# Fitting a nanobody to an SRCR domain-containing protein from Pseudidiomarina salinarum

This site poses a problem of mixed chemistry. Its strands present glycines and valines, while a neighboring loop sets greasy leucines among aspartates and a glutamine. A binder has to cover the nonpolar surface without leaving the polar groups short of partners.

The target is an SRCR domain-containing protein from Pseudidiomarina salinarum, or possibly one domain of it: MNGRGYQLSLRPWRWTQLPATVWGVDSDTAVWVQLDDLDQCGWRTEAPILMTPWCAVFRVSNGGAQRRWLWFWRAWMSESDYRRLSRLLCLWREHR

The starting binder is a 112-residue nanobody: EVQLVESGGGLVQAGGSLRLSCVASGIIDYDYAMAWYRQPPGNERDWVATIYRGSTFYADSVKGRFTVSRDNAKNTLYLQMNSLEPEDTATYYCWDNYNKIWGQGTLVTVSS

In silico complex, binder last:
Amino acid sequence: MNGRGYQLSLRPWRWTQLPATVWGVDSDTAVWVQLDDLDQCGWRTEAPILMTPWCAVFRVSNGGAQRRWLWFWRAWMSESDYRRLSRLLCLWREHR
Amino acid sequence: EVQLVESGGGLVQAGGSLRLSCVASGIIDYDYAMAWYRQPPGNERDWVATIYRGSTFYADSVKGRFTVSRDNAKNTLYLQMNSLEPEDTATYYCWDNYNKIWGQGTLVTVSS
């Protein structure tokens, strides 16, 4: 019971051969953790946050000075997960 | 070297509760996730719950029944398990992502 954390699932189309992934995100800190992986370090959301009708793309960083891009395709997410992602990204973009 | 020691497992009737503890015997970094996994007899280890900084995350099969928490002063990770079902029978393992270590496990058996 904790309203701050959300779980989002990405389920790539089967023909891509890409594995499904599950992500936890803390809405207050904008930190992501990949829950389906043993390497569960925190990834803090950074600018820029790019949103299109087909996907959301944004930078993340961890405490070890590593940076990467997260690429969340709308077609790989449930409607509810995508709406959650969109609301969070819009919130963070407005308050950053 | 950091070691993780789980405790609190045992035999319990369906519908019962148990609280598991995982005590770290060294320095752990709270910027990294800690997690509970379980291994049912004859099966692979499955993720159960994760705690990172104040956010908790749960596998669908345990959501609403299990609660993970952390006591930083005691270097202890907890898993409160309520409404236990026979399919929860497994050896439960603590995972520390910073040190990349597992505990030795504690067995939970839920009888019907």
């Amino acid at each position: 019971m904790n309203g701050r954390g959300y779980q989002l699932s990405l389920r790539p189309w089967r023909w891509t051969q890409l594995p499904a992934t599950v992500w936890g995100v803390d809405s207050d800190t904008a930190v992501w953790v990949q829950l389906d992986d043993l390497d569960q370090c925190g990834w803090r959301t950074e600018a820029p946050i790019l949103m299109t009708p087909w996907c959301a793309v944004f930078r993340v960083s961890n405490g070890g000075a590593q940076r990467r891009w997260l690429w969340f395709w709308r077609a790989w997410m449930s409607e509810s997960d995508y709406r959650r992602l969109s609301r969070l990204l819009c919130l963070w973009r407005e308050h950053r | 070297e950091v070691q993780l020691v789980e405790s609190g497992g045992g035999l319990v009737q369906a519908g019962g509760s148990l609280r598991l503890s995982c005590v770290a015997s060294g320095i752990i970094d709270y910027d990294y996730a800690m997690a509970w996994y379980r291994q049912p007899p004859g099966n692979e280890r499955d993720w159960v719950a994760t705690i990172y900084r104040g956010s908790t995350f749960y596998a669908d099969s345990v959501k609403g029944r299990f609660t993970v928490s952390r006591d930083n002063a005691k270097n202890t990770l907890y898993l409160q398990m309520n409404s236990l079902e026979p399919e929860d029978t497994a050896t439960y393992y603590c995972w520390d992502n910073y040190n990349k270590i597992w505990g030795q496990g504690t067995l939970v058996t839920v009888s019907s």

Residues are numbered sequentially along each chain, without an antibody numbering scheme. All structures and binding outcomes here are computed predictions, not measurements.

At the start, the nanobody's CDR2 loop lies against the target's strands, while CDR1, CDR3 and framework residues meet the target loop around L38 and Q40. Each variant is made from the best design so far, called the template, and compared with it. Replacements are always in the binder.

## D31->S + S55->G

Predicted binding strength for the D31->S + S55->G variant is lower than for the template. D31, in CDR1, has no steady target contact, whereas S55, in CDR2, rests against target D26 and hydrogen-bonds to it. Glycine removes that hydroxyl and may loosen the loop. The variant has no reliable modelled pose, and neither replacement can be blamed alone.

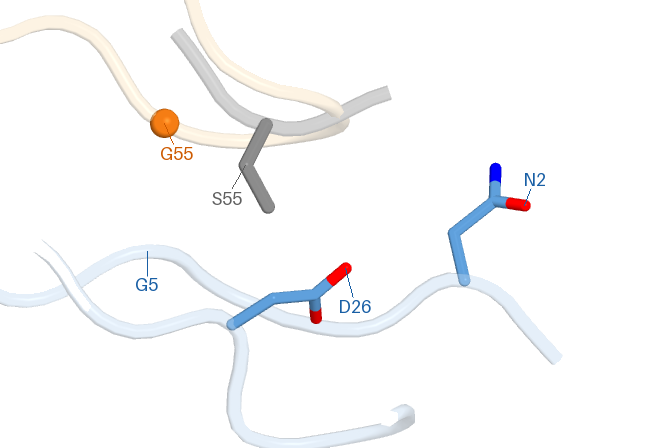
S55->G near target N2, G5 and D26, with the old side chain gray, the new residue orange and the target's residues blue. In every panel, a dashed line is a polar contact in that particular model; a bond that most other predictions lack is treated as absent in the text.

## F57->L

Per the model, F57->L probably lowers affinity sharply. In the template, this CDR2 ring lies across target G5, G24, V25 and L35. With leucine, the binder cannot be placed with confidence. Glycines leave the target's backbone exposed, and a broad, flat ring plausibly covers it better than a branched side chain.

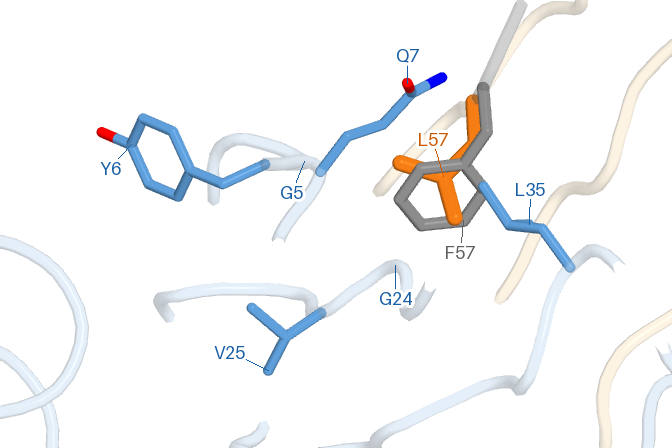
F57->L beside target G5, G24, V25 and L35.

## S55->R + N97->H

With S55->R + N97->H, predicted binding goes down. S55 gives up its hydroxyl beside target D26. CDR3 residue N97 gives up an amide that touches target D39 and Q40 and hydrogen-bonds to the Q40 backbone. Arginine might seem a natural partner for aspartate, but no dependable pose emerges to show such a pairing.

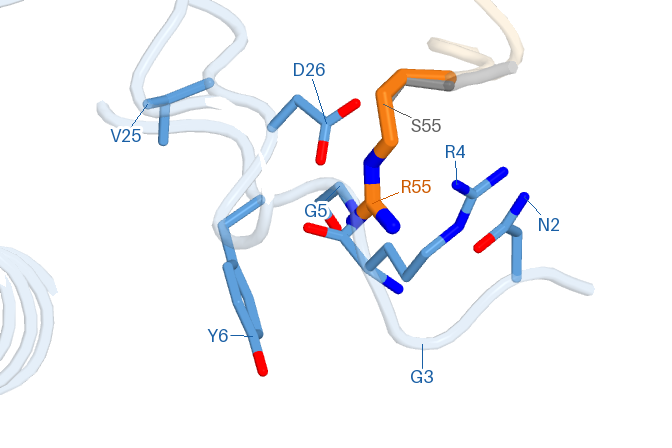
S55->R near target R4, G5 and D26, with the variant laid onto the template's pose.

## A35->T + S55->Q

Modelled binding strength for A35->T + S55->Q seems level with the template. A35, in CDR1, only grazes target Q40, and threonine adds a hydrogen bond to it. Q55 trades serine's contact with target D26 for packing on R4 and G5 and a hydrogen bond to the G5 backbone. Gains and losses may cancel, and the starting design remains the template.

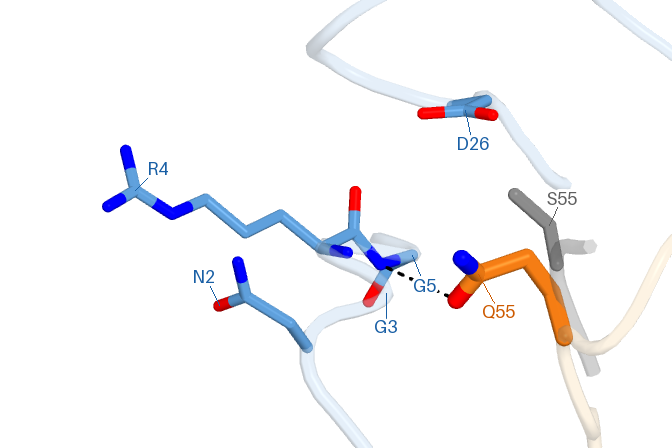
S55->Q among target R4, G5 and D26.

## F57->L + Y58->M

The model suggests that F57->L + Y58->M greatly lowers affinity. The ring over target G5 and G24 is removed again, along with the side chain of its CDR2 neighbor, which meets target Q7 through a backbone hydrogen bond. The pose is uncertain. F57->L alone is enough for a large predicted loss, so this says little about methionine.

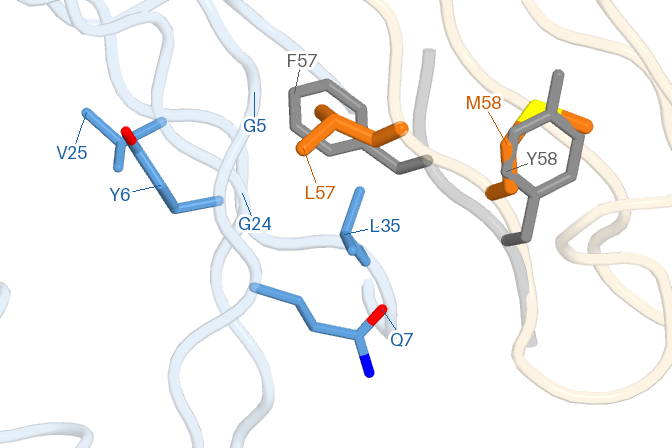
F57->L + Y58->M beside target G5, Q7, G24 and L35.

## T50->F + S55->H

T50->F + S55->H sends predicted binding far down. T50, in CDR2, suits a mixed surface, packing against target L35 while hydrogen-bonding to Q40. Phenylalanine is much larger and has no hydroxyl, and histidine displaces the serine that bonds to target D26. Crowding is a possible cause, but the variant has no trustworthy pose in which to check it.

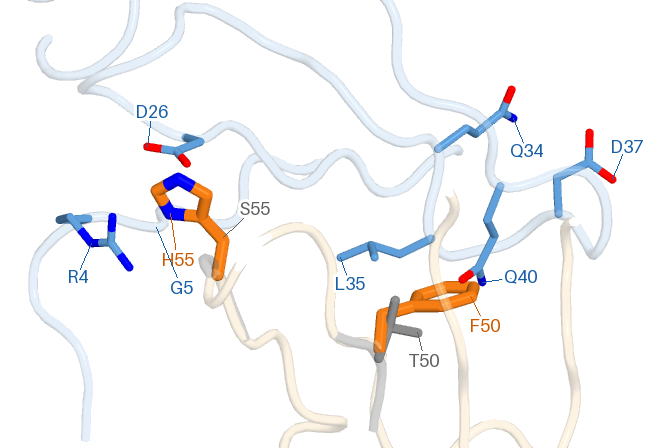
T50->F + S55->H near target D26, L35 and Q40, with the variant laid onto the template's pose.

## G54->D + S55->V

Predicted binding strength for G54->D + S55->V is far higher than for the template. G54, in CDR2, has no steady contact, while aspartate just reaches target R4. V55 loses serine's hydrogen bond but packs against both R4 and D26 of the target. Charge attraction and compact packing may each help, though their shares cannot be separated. This variant becomes the template.

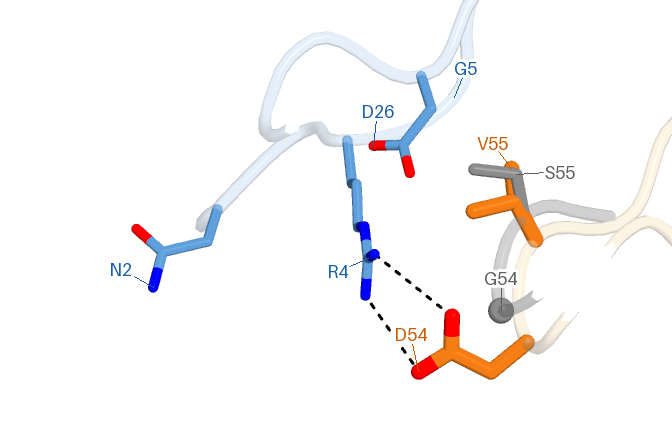
G54->D + S55->V beside target R4, G5 and D26.

## A35->P + Y52->Q

Per the model, A35->P + Y52->Q probably lowers affinity. Proline fits more closely against target Q40, but binder T50 stops packing on that residue. In CDR2, Q52 keeps tyrosine's contacts with target V31 and V33 and loses G42. A polar amide may cover this patch less well than a ring, or proline may strain the binder's backbone.

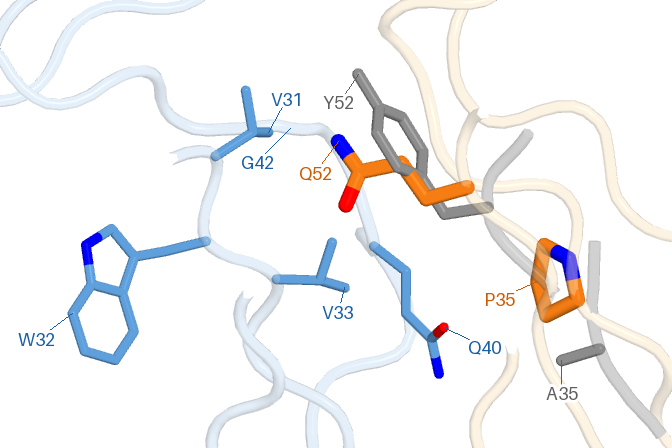
A35->P + Y52->Q near target V31, V33, Q40 and G42.

## N97->S

With N97->S, predicted binding goes up. Asparagine touches target D39 and Q40 and hydrogen-bonds to the Q40 backbone. Serine still rests on Q40 but bonds to the backbone of target L38, suggesting that a shorter polar group fits this loop better. The gain comes even though binder T50 stops packing on Q40 and binder D54 nears the like-charged target D26. S97 joins the template.

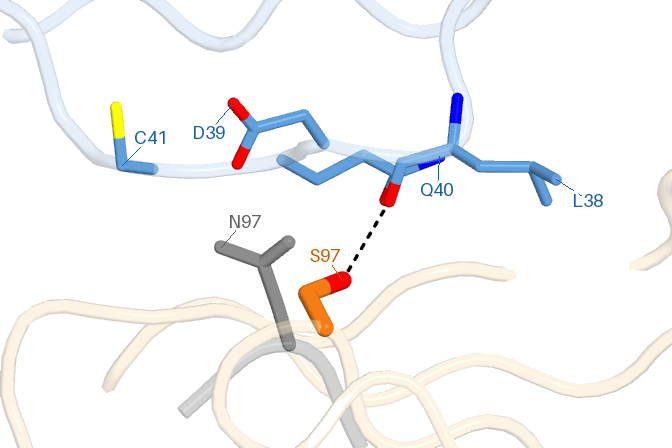
N97->S against target L38, D39 and Q40.

## V55->F + Y58->G

Modelled binding strength for V55->F + Y58->G is far lower than for the template. F55 keeps valine's contact with target D26 but loses R4. G58 retains the backbone hydrogen bond to target Q7, though glycine may make CDR2 too flexible. Elsewhere, binder D31 gains a salt bridge to target R44 and binder S97 a bond to the target Q40 backbone, evidently without compensating.

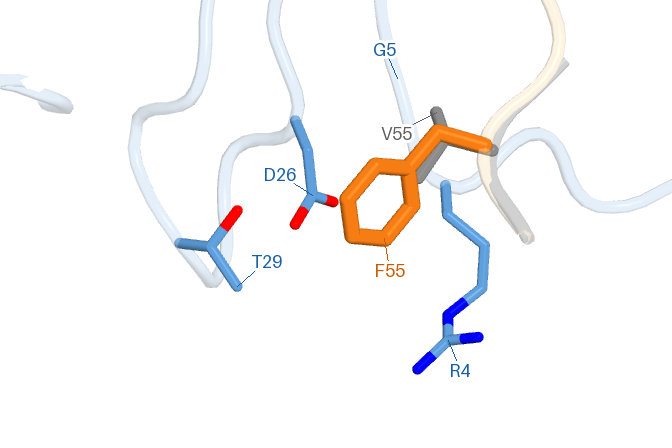
V55->F near target R4, D26 and T29.

## D31->H + W95->I

The model suggests that D31->H + W95->I weakens binding greatly. In this template, D31 has a backbone-to-backbone hydrogen bond with target G42 and also bonds to the target G63 backbone. Histidine keeps only the former. W95, in CDR3, packs on target L38 and hydrogen-bonds to its backbone, whereas isoleucine hardly reaches it and has no side-chain donor. Either loss could matter.

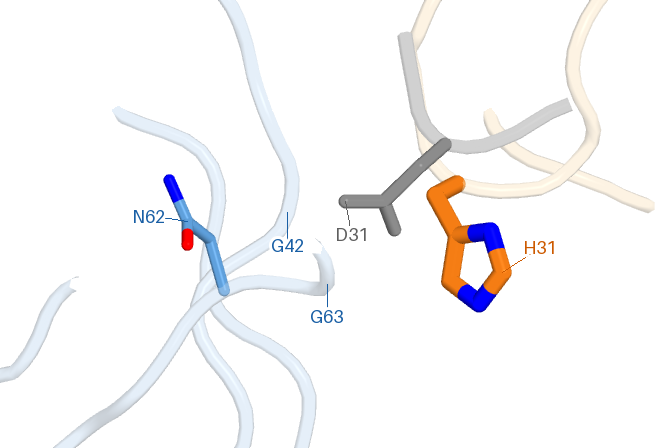
D31->H near target G42, N62 and G63.

## V55->E + T56->Y

V55->E + T56->Y brings a steep fall in predicted binding. Glutamate hydrogen-bonds to the backbone of target R4 and G5 but puts a negative charge beside D26. In CDR2, Y56 exchanges threonine's faint contact with target N2 for packing on M1. Binder D54 loses the salt bridge it makes with target R4 in this template, and binder F57 leaves target V25. Repulsion and a displaced loop plausibly outweigh the new bonds.

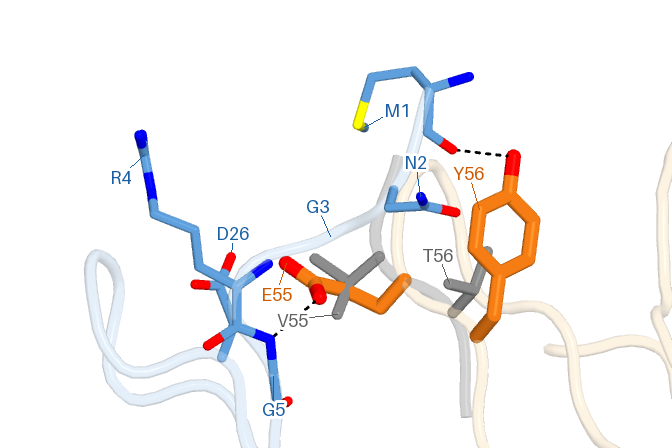
V55->E + T56->Y among target M1, R4, G5 and D26.

## V55->L

Predicted binding strength for V55->L is lower than for the template. Leucine packs on target R4 and D26 just as valine does, and binder D54 is no longer close to the like-charged D26. These contacts do not explain the loss. Valine's more compact shape may simply fit the loop better.

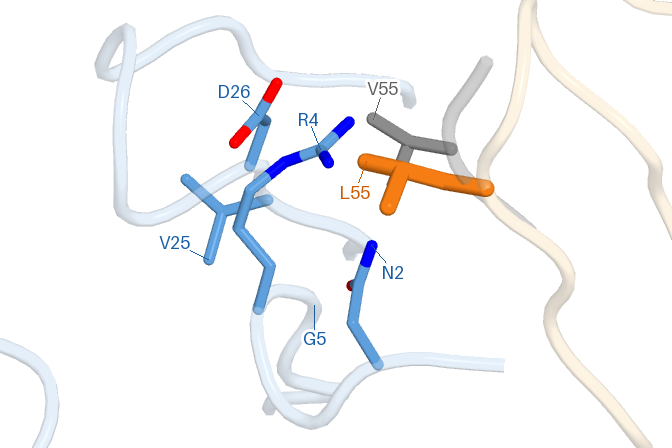
V55->L beside target R4 and D26.

## A35->P + S97->I

Per the model, A35->P + S97->I probably lowers affinity by a wide margin. Proline again packs on target Q40. Isoleucine touches target D39 and Q40 but cannot keep serine's hydrogen bond to the L38 backbone. A nonpolar group seems ill suited to this polar spot, although proline may share the blame.

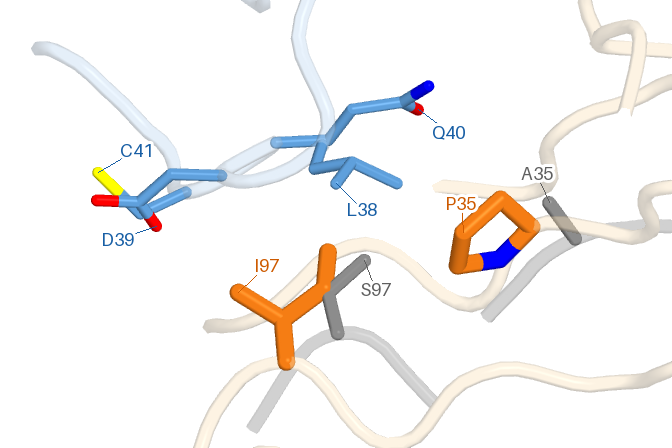
A35->P + S97->I near target L38, D39 and Q40.

## T50->Y + D54->S

With T50->Y + D54->S, predicted binding drops heavily. Tyrosine puts a large ring where threonine fits between target L35 and Q40. Serine removes the charge that pairs with target R4, along with its unfavorable proximity to D26. No convincing pose results, as with the earlier ring at position 50, although neither ring is tested alone.

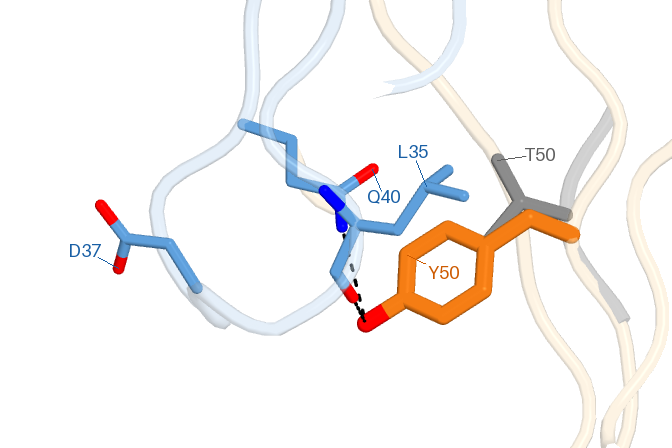
T50->Y near target L35, D37 and Q40.

## Y58->L

Modelled binding strength for Y58->L seems about equal to the template's. The backbone hydrogen bond to target Q7 survives, and binder S97 gains a bond to the target Q40 backbone. Since position 58 binds through its main chain, the tyrosine ring appears dispensable. With no clear gain, the template keeps Y58.

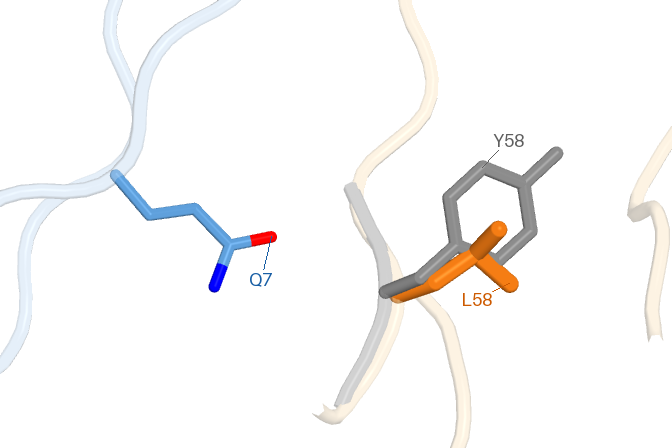
Y58->L beside target Q7.

## F57->T + Y58->R

The model suggests that F57->T + Y58->R costs a great deal of affinity. F57 here spans target G5, Q7, G24, V25 and L35, a surface too wide for threonine. Arginine adds a charge at the position whose backbone bonds to Q7. The binder's placement becomes uncertain, as in every variant lacking F57, though arginine's part is unknown.

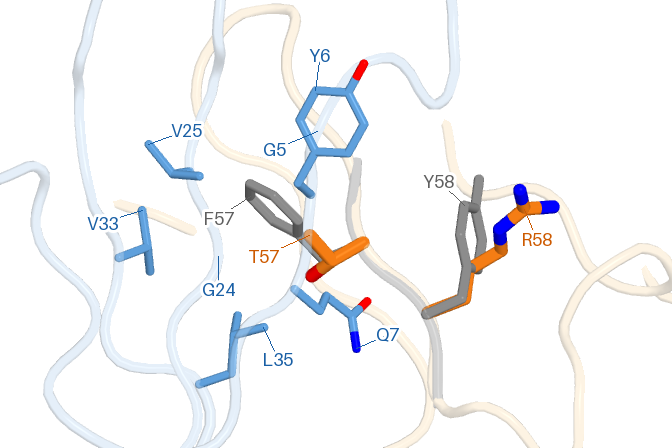
F57->T + Y58->R near target G5, Q7, G24 and L35, with the variant laid onto the template's pose.

## A33->I + V55->S

With A33->I + V55->S, predicted binding rises. A33, in CDR1, packs on target Q40 and shares a backbone hydrogen bond with it, whereas isoleucine packs against target V33 and C41. The restored S55 trades valine's packing for hydrogen bonds to target D26 and the G5 backbone.

The pose shifts as well. Binder Y32 leaves target C41, and binder Y52 leaves target V33 and G42. Framework residue Y37 gains packing on target Q40 and hydrogen bonds to the backbone of D37 and L38. The benefit may come from this resettling as much as from either side chain. Both replacements are kept.

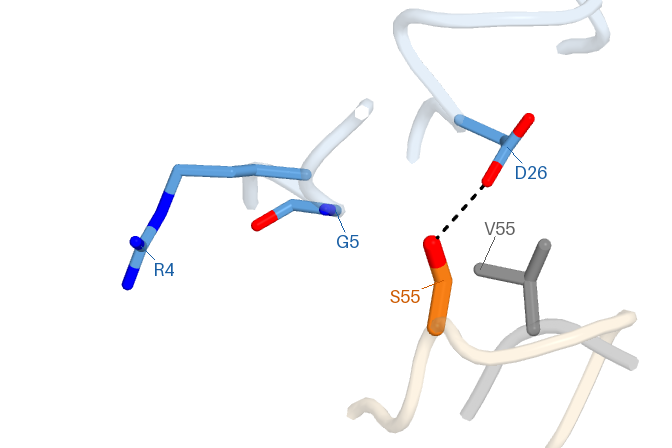
V55->S beside target R4, G5 and D26.

## The resulting design

The best design overall carries A33->I + G54->D + N97->S, with position 55 back at serine. Its modelled interface is confident, and its predicted binding is far stronger than at the start.

Its sequence is: EVQLVESGGGLVQAGGSLRLSCVASGIIDYDYIMAWYRQPPGNERDWVATIYRDSTFYADSVKGRFTVSRDNAKNTLYLQMNSLEPEDTATYYCWDSYNKIWGQGTLVTVSS

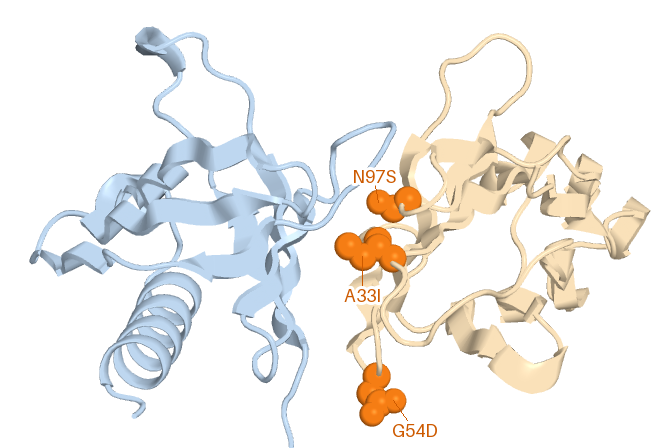
The whole final complex, with the target pale blue, the binder pale orange and side chains that differ from the start as orange spheres.

## What the predictions favor

On the target's strands, the predictions favor a flat aromatic ring at binder position 57, covering target G5 to Q7, G24, V25 and L35. Position 58 contributes its backbone and accepts leucine as well as tyrosine. Binder Y52 ends up against target D26, T29 and V31, and the nonpolar I33 against target V33 and C41.

Beside target R4 and D26, compact residues do best at position 55, with valine or serine favored in different settings. Binder D54 arrives in a favorable pair but has no steady contact in the final pose, so its own value is unsettled.

The target loop from L35 to Q40 appears to want nonpolar cover combined with hydrogen bonds. Binder W47 covers target L35, and binder R45 and W102 lie against target L38. Binder Y37, T50, W95 and S97 all hydrogen-bond to target Q40 or its backbone, with a small hydroxyl side chain preferred at 97.

The clearest things to avoid are losing the F57 ring and exchanging valine for leucine at 55. Evidence from paired replacements also cautions against rings at 50, charged or aromatic residues at 55, proline at 35, glycine at 58 and isoleucine at 95 or 97.